User: The target is a Methylobacterium protein of unassigned function.

Target sequence: MGRAWCVAGAAAAMVLVGSRACAEDAFEGRYLQNRPCRGDRTDPPSLRVTITPQQITYAGGTCAIKTRRGEGSRLIFGVACRFRSGITMGSDIVFTRQRGGVWHMIQGDGDFEADIYRCPD

Starting minibinder: MSEEDLTREEALELAIEKIKEAVEIIESRPLTPYQEQDLKDAQKYVKILEEIGKVTPESIKIVRKQVFILLEFDFVPNKLKQEVFKKLKRMEQ

Structure prediction before any mutation:
Amino acid sequence: MGRAWCVAGAAAAMVLVGSRACAEDAFEGRYLQNRPCRGDRTDPPSLRVTITPQQITYAGGTCAIKTRRGEGSRLIFGVACRFRSGITMGSDIVFTRQRGGVWHMIQGDGDFEADIYRCPD
Amino acid sequence: MSEEDLTREEALELAIEKIKEAVEIIESRPLTPYQEQDLKDAQKYVKILEEIGKVTPESIKIVRKQVFILLEFDFVPNKLKQEVFKKLKRMEQ
């Protein structure tokens, strides 16, 4: 719900009428941590973050999205993560919109933190 | 060995031991610049954990940060990651 909407705290009810400005930067997509994404094989695979409506994948693990909400420039996802190591955990992942289509990503109390740069489609 | 049989401080000591084992494995490999930074952070956090020396909200958070660092290294054995995580869970009790 917050994935397609403006950071100004727009509710889903604004979706059809005023959503043109919000839809220009769909949140779901491929991202690269901590550097601009070129979208080709020069991007380090270990820095990839992939966001779909159902899950966030990074750090060798997949976090199923259980809840989502928006608060101004923030998108907040309650997630349940499973990593290839067998570790599982529940947490929040918070994305804060920055300039230039960059999002600041924080998991938990800052246990994981990165700026993510959207890759070209 | 059941994690419930450890004191919280014993869990911290064992977590540090297992994190140091993981750090040695990471040090033995060629690393990307991003991995080099993660290694430096992991080494710094081990020193801080040893200086704190007891279970506090701060040491718990640092061990948790270490778990996330270790998760980024595919070549670190999964069993070792799980051992650190189990000790973290005991410390949080």
């Amino acid at each position: 719900m917050g994935r397609a909407w403006c950071v100004a705290g727009a509710a889903a009810a604004m979706v059809l009428v005023g959503s043109r400005a919000c839809a220009e930067d769909a949140f779901e997509g491929r991202y690269l941590q901590n550097r601009p994404c070129r979208g080709d094989r020069t991007d380090p695979p270990s820095l990839r973050v992939t966001i779909t409506p159902q899950q966030i994948t990074y750090a060798g693990g997949t976090c199923a999205i259980k809840t989502r909400r928006g608060e101004g420039s923030r998108l907040i996802f309650g997630v349940a993560c499973r990593f290839r190591s067998g570790i599982t955990m529940g947490s929040d992942i918070v994305f804060t919109r920055q300039r230039g289509g960059v999002w600041h990503m924080i998991q938990g109390d800052g246990d994981f933190e990165a700026d993510i740069y959207r890759c070209p489609d | 060995m059941s994690e419930e049989d450890l004191t919280r401080e014993e869990a911290l000591e064992l977590a540090i031991e297992k994190i140091k084992e993981a750090v040695e494995i990471i040090e033995s490999r060629p690393l990307t610049p991003y991995q080099e930074q993660d290694l430096k952070d992991a080494q710094k956090y081990v020193k801080i954990l040893e200086e704190i020396g007891k279970v506090t909200p701060e040491s718990i958070k640092i061990v948790r940060k270490q778990v996330f660092i270790l998760l980024e290294f595919d070549f670190v054995p999964n069993k070792l990651k799980q051992e650190v995580f189990k000790k973290l869970k005991r410390m949080e009790q």

All effects discussed here are computed from the interfaces of predicted structures, so neither structures nor outcomes are measured.

What does the binder swap Phe68Ile do?

Model: Phe68, in helix 3, rests against the target's Met89, Gln107, Asp111 and Phe112. The mutant is predicted to bind worse, so the starting design remains the template. No reliable placement emerges for it; isoleucine may be too small to fill that patch.

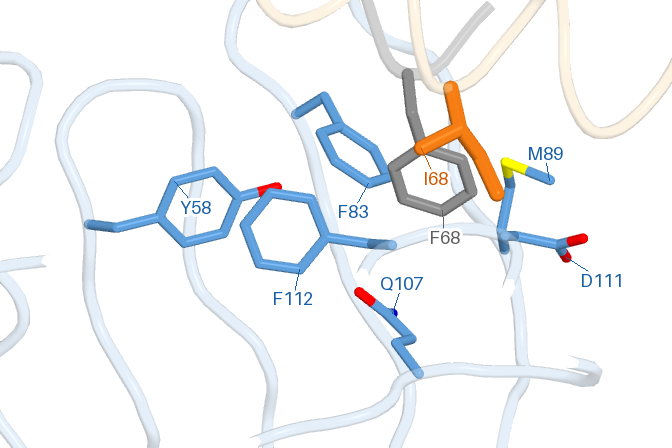
Phe68Ile near target Met89 and Phe112, with the old side chain gray, the new one orange and target residues blue. These views use one predicted model apiece and draw its polar contacts as dashes; some don't hold up in repeat predictions, and the text doesn't count them.

User: What about Asn78Asp with Gln82Leu?

Model: Both sit in helix 4 and touch target Ser85, hydrogen bonding to the backbones of target Arg84 and Ser85, respectively. Predicted affinity increases, and this mutant becomes the template. Asp78 forms a salt bridge with Arg84, while Leu82 only grazes the target. The charge pair plausibly helps, even though binder Lys81 now lies near Arg84, but neither swap is tested alone.

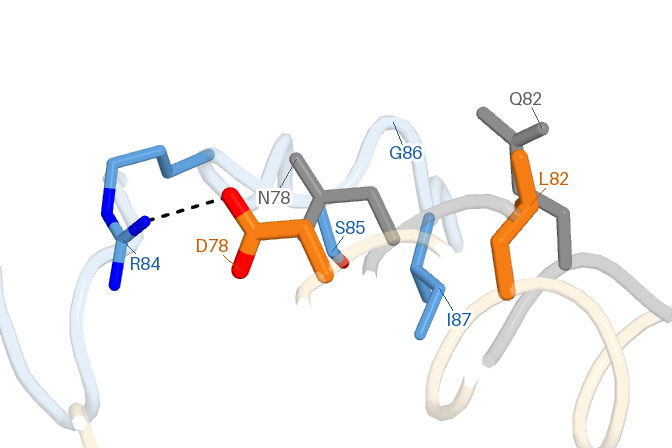
Asn78Asp and Gln82Leu beside target Arg84, Ser85 and Ile87.

User: And Asp38Tyr with Glu72Gln?

Model: Asp38, in helix 2, has no consistent partner; Glu72, in helix 3, hydrogen bonds to target Gln33 and touches Ala59. The modelled interaction gets much stronger, and both swaps join the template. Tyr38 hydrogen bonds to target Gln33 and Asn34, Gln72 keeps the Gln33 bond, and both meet target Phe112. Together they appear to extend the interface with polar and aromatic contacts.

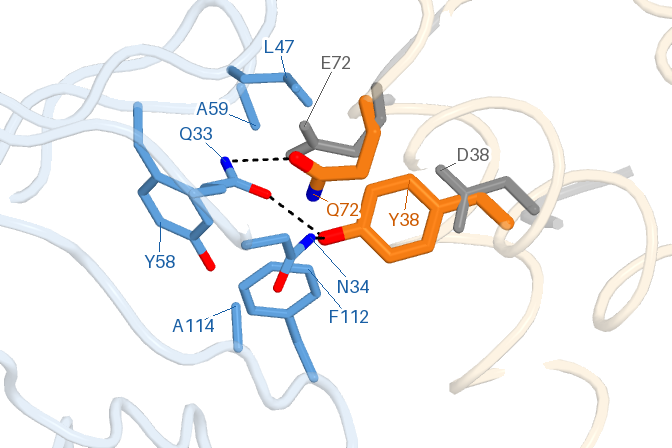
Asp38Tyr and Glu72Gln near target Gln33, Asn34 and Phe112.

User: How does Gln72Leu fare?

Model: Gln72 bonds to target Gln33 and lies against Phe112. Predicted affinity decreases sharply, so glutamine stays. Leucine touches target Ala59 and Phe112 but its side chain cannot hydrogen bond, and binder Tyr38 loses contact with Phe112. This spot probably needs a polar group.

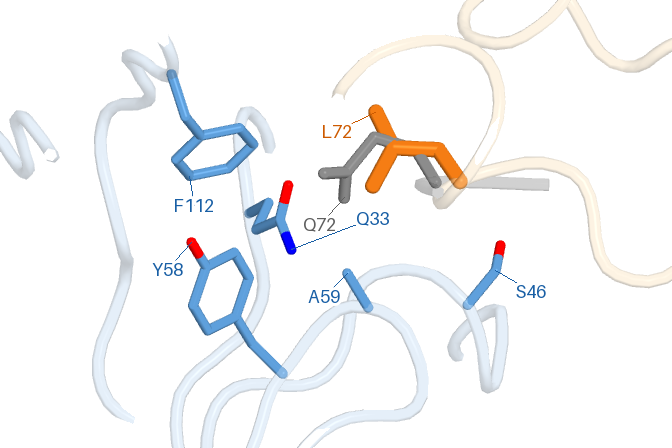
Gln72Leu among target Gln33, Ala59 and Phe112.

User: What happens with Tyr34Glu?

Model: Binder Tyr34, in helix 2, touches target Asn34 and Arg35 and bonds to the Asn34 backbone. The swap is predicted to stabilize the complex and enters the template. Glutamate keeps both neighbours and forms a salt bridge with Arg35, which likely outweighs the lost bond.

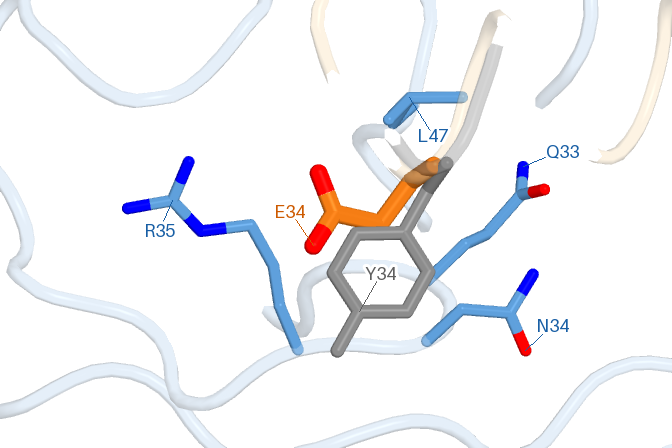
Tyr34Glu beside target Asn34 and Arg35.

User: And Arg64Asn with Phe68Ile?

Model: Arg64, in helix 3, forms a salt bridge with target Asp111, part of the patch under binder Phe68. This mutant is predicted to bind much worse and is dropped. Asn64 has no stable partner, and Ile68 retains only target Met89 and Asp111. Binder Lys65 picks up a bridge to Asp111, apparently too little to offset the shorter side chains.

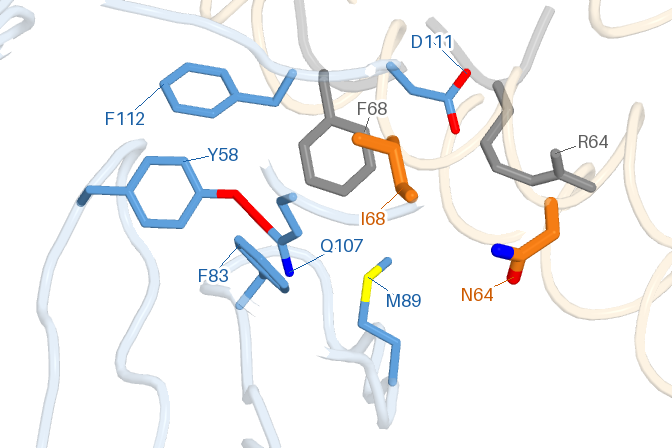
Arg64Asn and Phe68Ile near target Met89, Asp111 and Phe112.

User: What about Lys65Arg with Leu71Phe?

Model: In helix 3, Lys65 bonds to the target's Gly110 backbone and touches Asp111, while Leu71 meets target Phe83. The modelled interaction gets far weaker, leaving the template unchanged. The mutant cannot be placed with confidence, so crowding by the larger side chains is only a guess.

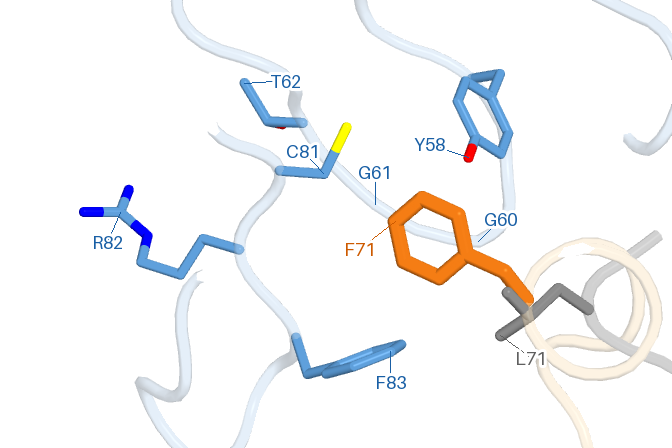
Leu71Phe near target Tyr58 and Phe83.

User: How about Arg64Lys with Phe68Lys?

Model: Arg64 pairs with target Asp111, and Phe68 covers the patch around target Met89 and Phe112. The swaps are predicted to destabilize the complex greatly and are discarded. The binding arrangement is uncertain, but burying a charge where the ring sat could be costly.

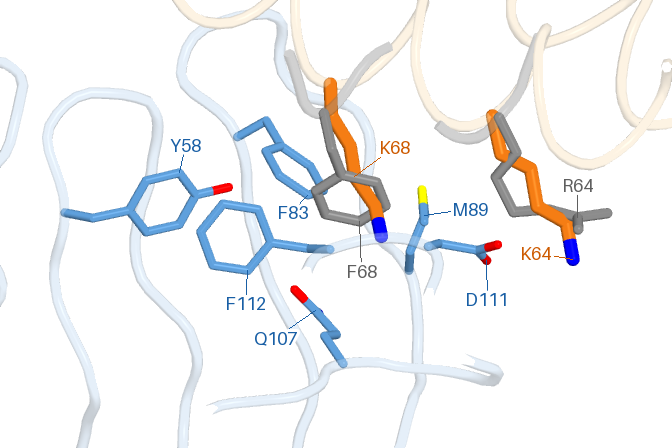
Arg64Lys and Phe68Lys near target Met89, Asp111 and Phe112.

User: What do Gln35Val and Gln72Phe do?

Model: Binder Gln35, in helix 2, hydrogen bonds to target Ser46. So does the backbone of Gln72, which also engages target Gln33 and Phe112. Predicted affinity decreases steeply, and both glutamines stay. Val35 touches target Leu47, and Phe72 meets target Gln33, Tyr58, Ala59 and Phe112. The added packing seems a poor replacement for the hydrogen bonds.

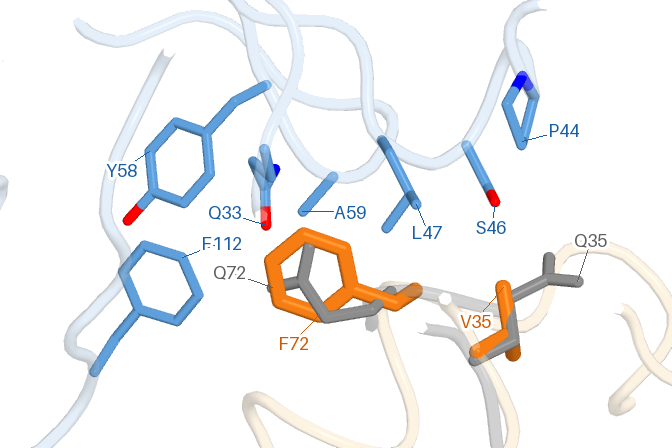
Gln35Val and Gln72Phe near target Gln33, Ser46 and Leu47.

User: And Leu71Lys with Asp78Asn?

Model: Leu71 leans on target Phe83, while Asp78 pairs with target Arg84 and touches Ser85. The mutant is predicted to bind far worse and is set aside. It has no trustworthy pose; a charge beside Phe83, removal of the salt bridge, or both could be responsible.

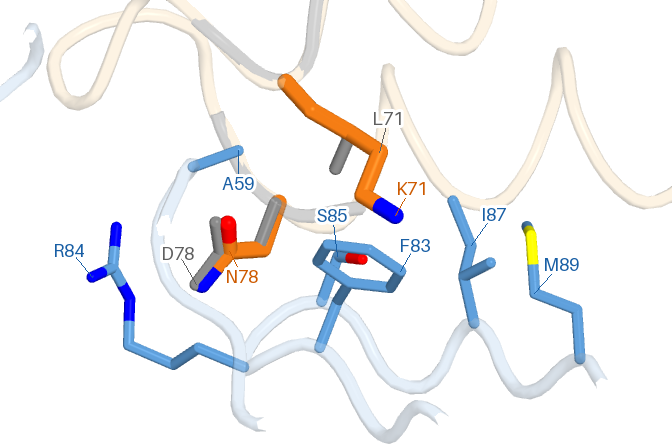
Leu71Lys and Asp78Asn, overlaid on the template's pose, near target Phe83 and Arg84.

User: What does Glu34Met do?

Model: Glu34 touches target Asn34 and pairs with Arg35. The modelled interaction gets much weaker, so glutamate remains. Methionine contacts target Asn34 and Leu47, while binder Gln35 loses its bond to target Ser46. Letting go of Arg35 may loosen this stretch of helix 2.

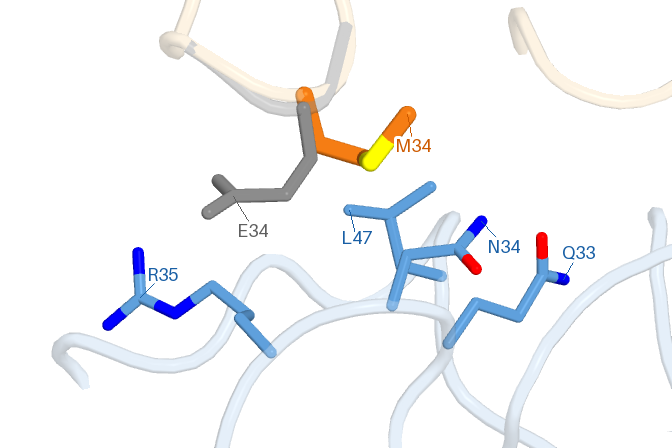
Glu34Met beside target Asn34, Arg35 and Leu47.

User: And Glu34Tyr with Tyr38Asn?

Model: Glu34 holds target Arg35; Tyr38 bonds to target Gln33 and Asn34 and lies against Leu47 and Phe112. Predicted affinity decreases greatly, and neither swap is kept. Tyr34 touches target Asn34 and Leu47, Asn38 finds no lasting contact, and binder Gln35 and Gln72 lose hydrogen bonds. The contacts here seem to support one another.

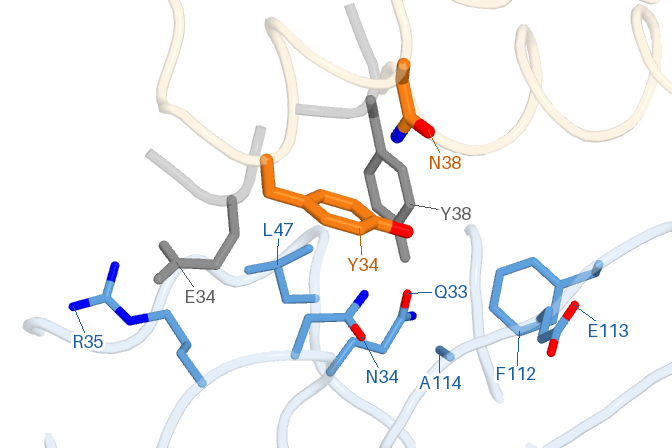
Glu34Tyr and Tyr38Asn near target Asn34, Arg35 and Phe112.

User: How does Glu34His compare?

Model: Glu34 has its salt bridge to target Arg35 and its contact with Asn34. Predicted affinity is about unchanged, and the template keeps glutamate. Histidine nestles against target Leu32, Arg35, Pro44 and Leu47, and its backbone bonds to Asn34. That broader fit may compensate for losing the bridge and binder Gln35's hydrogen bond.

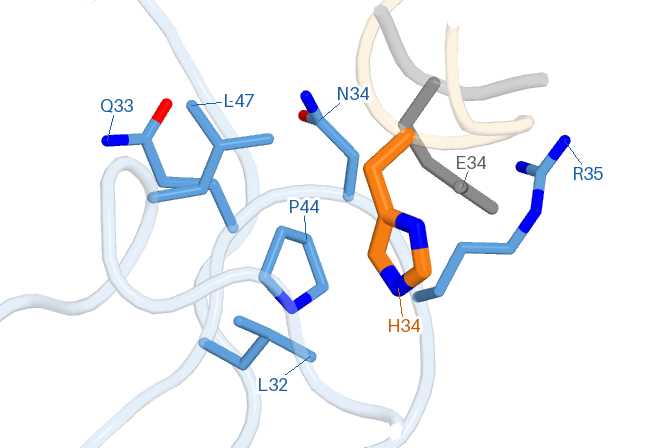
Glu34His among target Leu32, Arg35, Pro44 and Leu47.

User: What about Asp74Leu?

Model: Asp74, in the loop after helix 3, touches target Ser46. The swap is predicted to destabilize the complex severely, so aspartate stays. No dependable pose results, and that modest contact does not explain so large an effect.

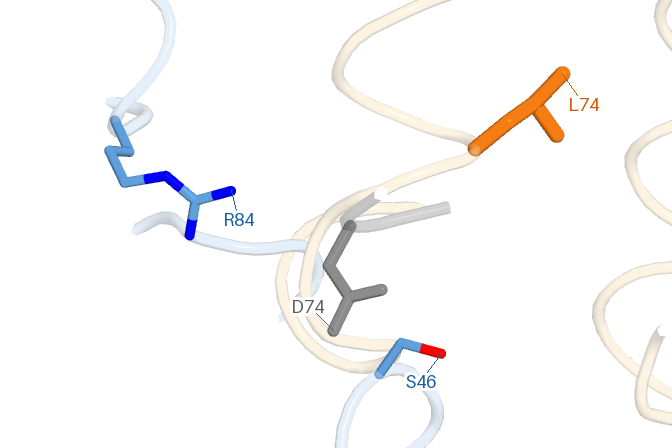
Asp74Leu, overlaid on the template's pose, near target Ser46 and Arg84.

User: And Tyr38Gln with Gln72Leu?

Model: Both original residues bond to target Gln33 and touch Phe112. This mutant is predicted to bind much worse, and the template stands. Gln38 makes no persistent contact, and Leu72 reaches only target Ala59. Losing both links to Gln33 is a likely cause.

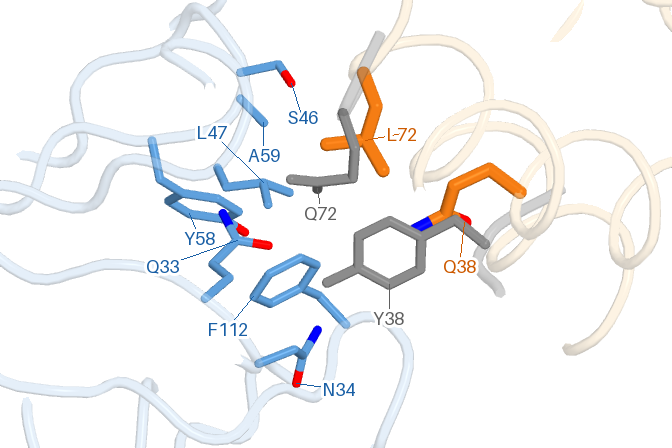
Tyr38Gln and Gln72Leu near target Gln33, Ala59 and Phe112.

User: What happens with Phe68Leu and Phe85Tyr?

Model: Phe68 spans target Met89, Gln107, Asp111 and Phe112; binder Phe85, in helix 4, rests on target Ile87. The modelled interaction gets far weaker, so both phenylalanines remain. Tyr85 adds hydrogen bonds to target Thr88, but Leu68 loses target Gln107. The missing ring at 68 is a plausible cause, though the swaps are not separated.

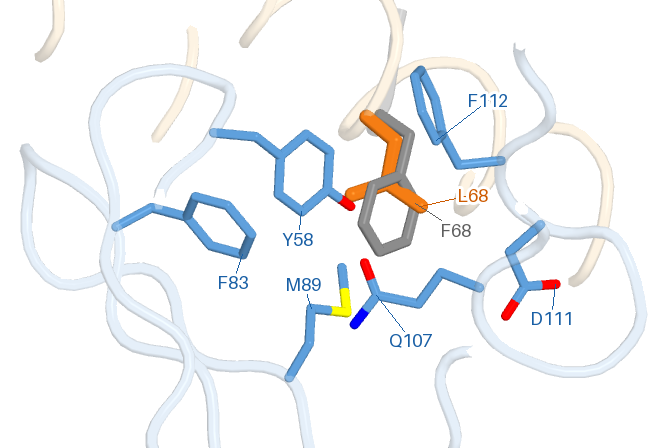
Phe68Leu near target Met89, Gln107 and Phe112.

User: What does Tyr38Thr do?

Model: Tyr38 engages target Gln33, Asn34, Leu47 and Phe112. Predicted affinity decreases sharply, and tyrosine is retained. Threonine holds none of these partners, probably because it is too short, and binder Thr32 and Gln35 also lose their contacts. This single swap shows that Tyr38 matters in its own right.

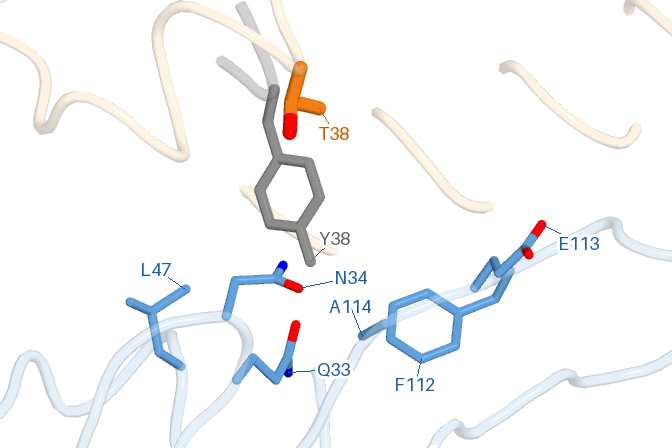
Tyr38Thr near target Gln33, Asn34 and Phe112.

User: And Phe68Ile alone on the current template?

Model: Phe68 still covers target Met89, Gln107, Asp111 and Phe112. The mutant is predicted to bind far worse and is not adopted. Isoleucine keeps all but Gln107, and binder Gln35 loses its bond to target Ser46. A hydrophobic side chain alone seems insufficient without the ring's size and shape.

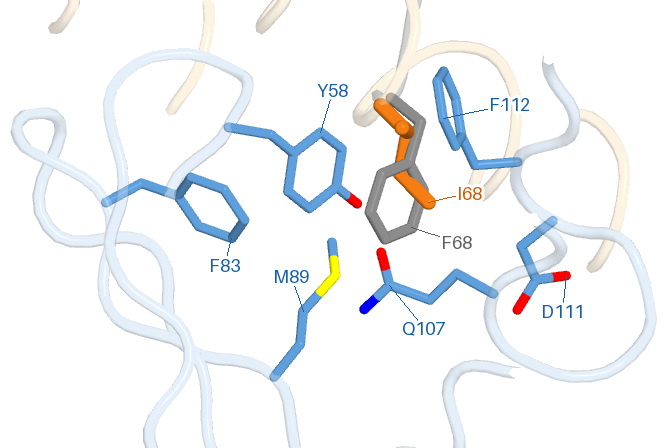
Phe68Ile near target Met89, Gln107 and Phe112.

User: Which design is best overall, and what does this target want?

Model: The best carries Tyr34Glu, Asp38Tyr, Glu72Gln, Asn78Asp and Gln82Leu. It is predicted to bind far better than the start, with a confidently modelled interface.

Final sequence: MSEEDLTREEALELAIEKIKEAVEIIESRPLTPEQEQYLKDAQKYVKILEEIGKVTPESIKIVRKQVFILLQFDFVPDKLKLEVFKKLKRMEQ

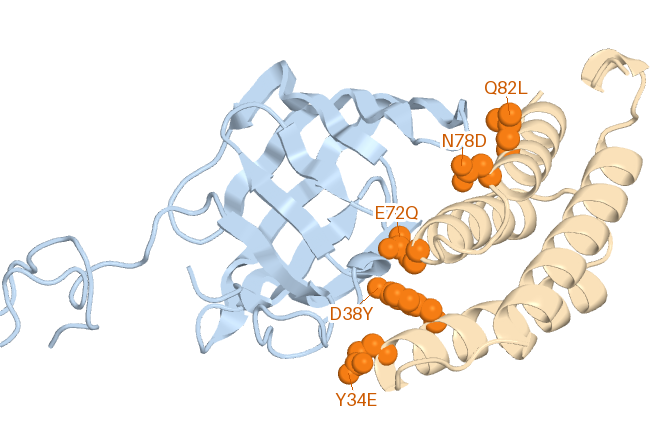
The final complex, with the target pale blue, the binder pale orange and side chains that differ from the start as orange spheres.

The predictions favor two aromatic anchors on the binder: Phe68 over target Met89, Gln107 and Phe112, and Tyr38 reaching target Gln33 and Asn34. They favor glutamine at 72 to bond with Gln33, and at 34 either glutamate to pair with target Arg35 or histidine to pack broadly around it.

They also favor keeping Arg64 opposite target Asp111, Asp78 opposite target Arg84, Leu71 against target Phe83 and Gln35 by target Ser46, although that evidence comes only from paired swaps. They disfavor smaller side chains at 38, nonaromatic ones at 68, methionine at 34, and hydrophobic replacements for Gln72 or Asp74.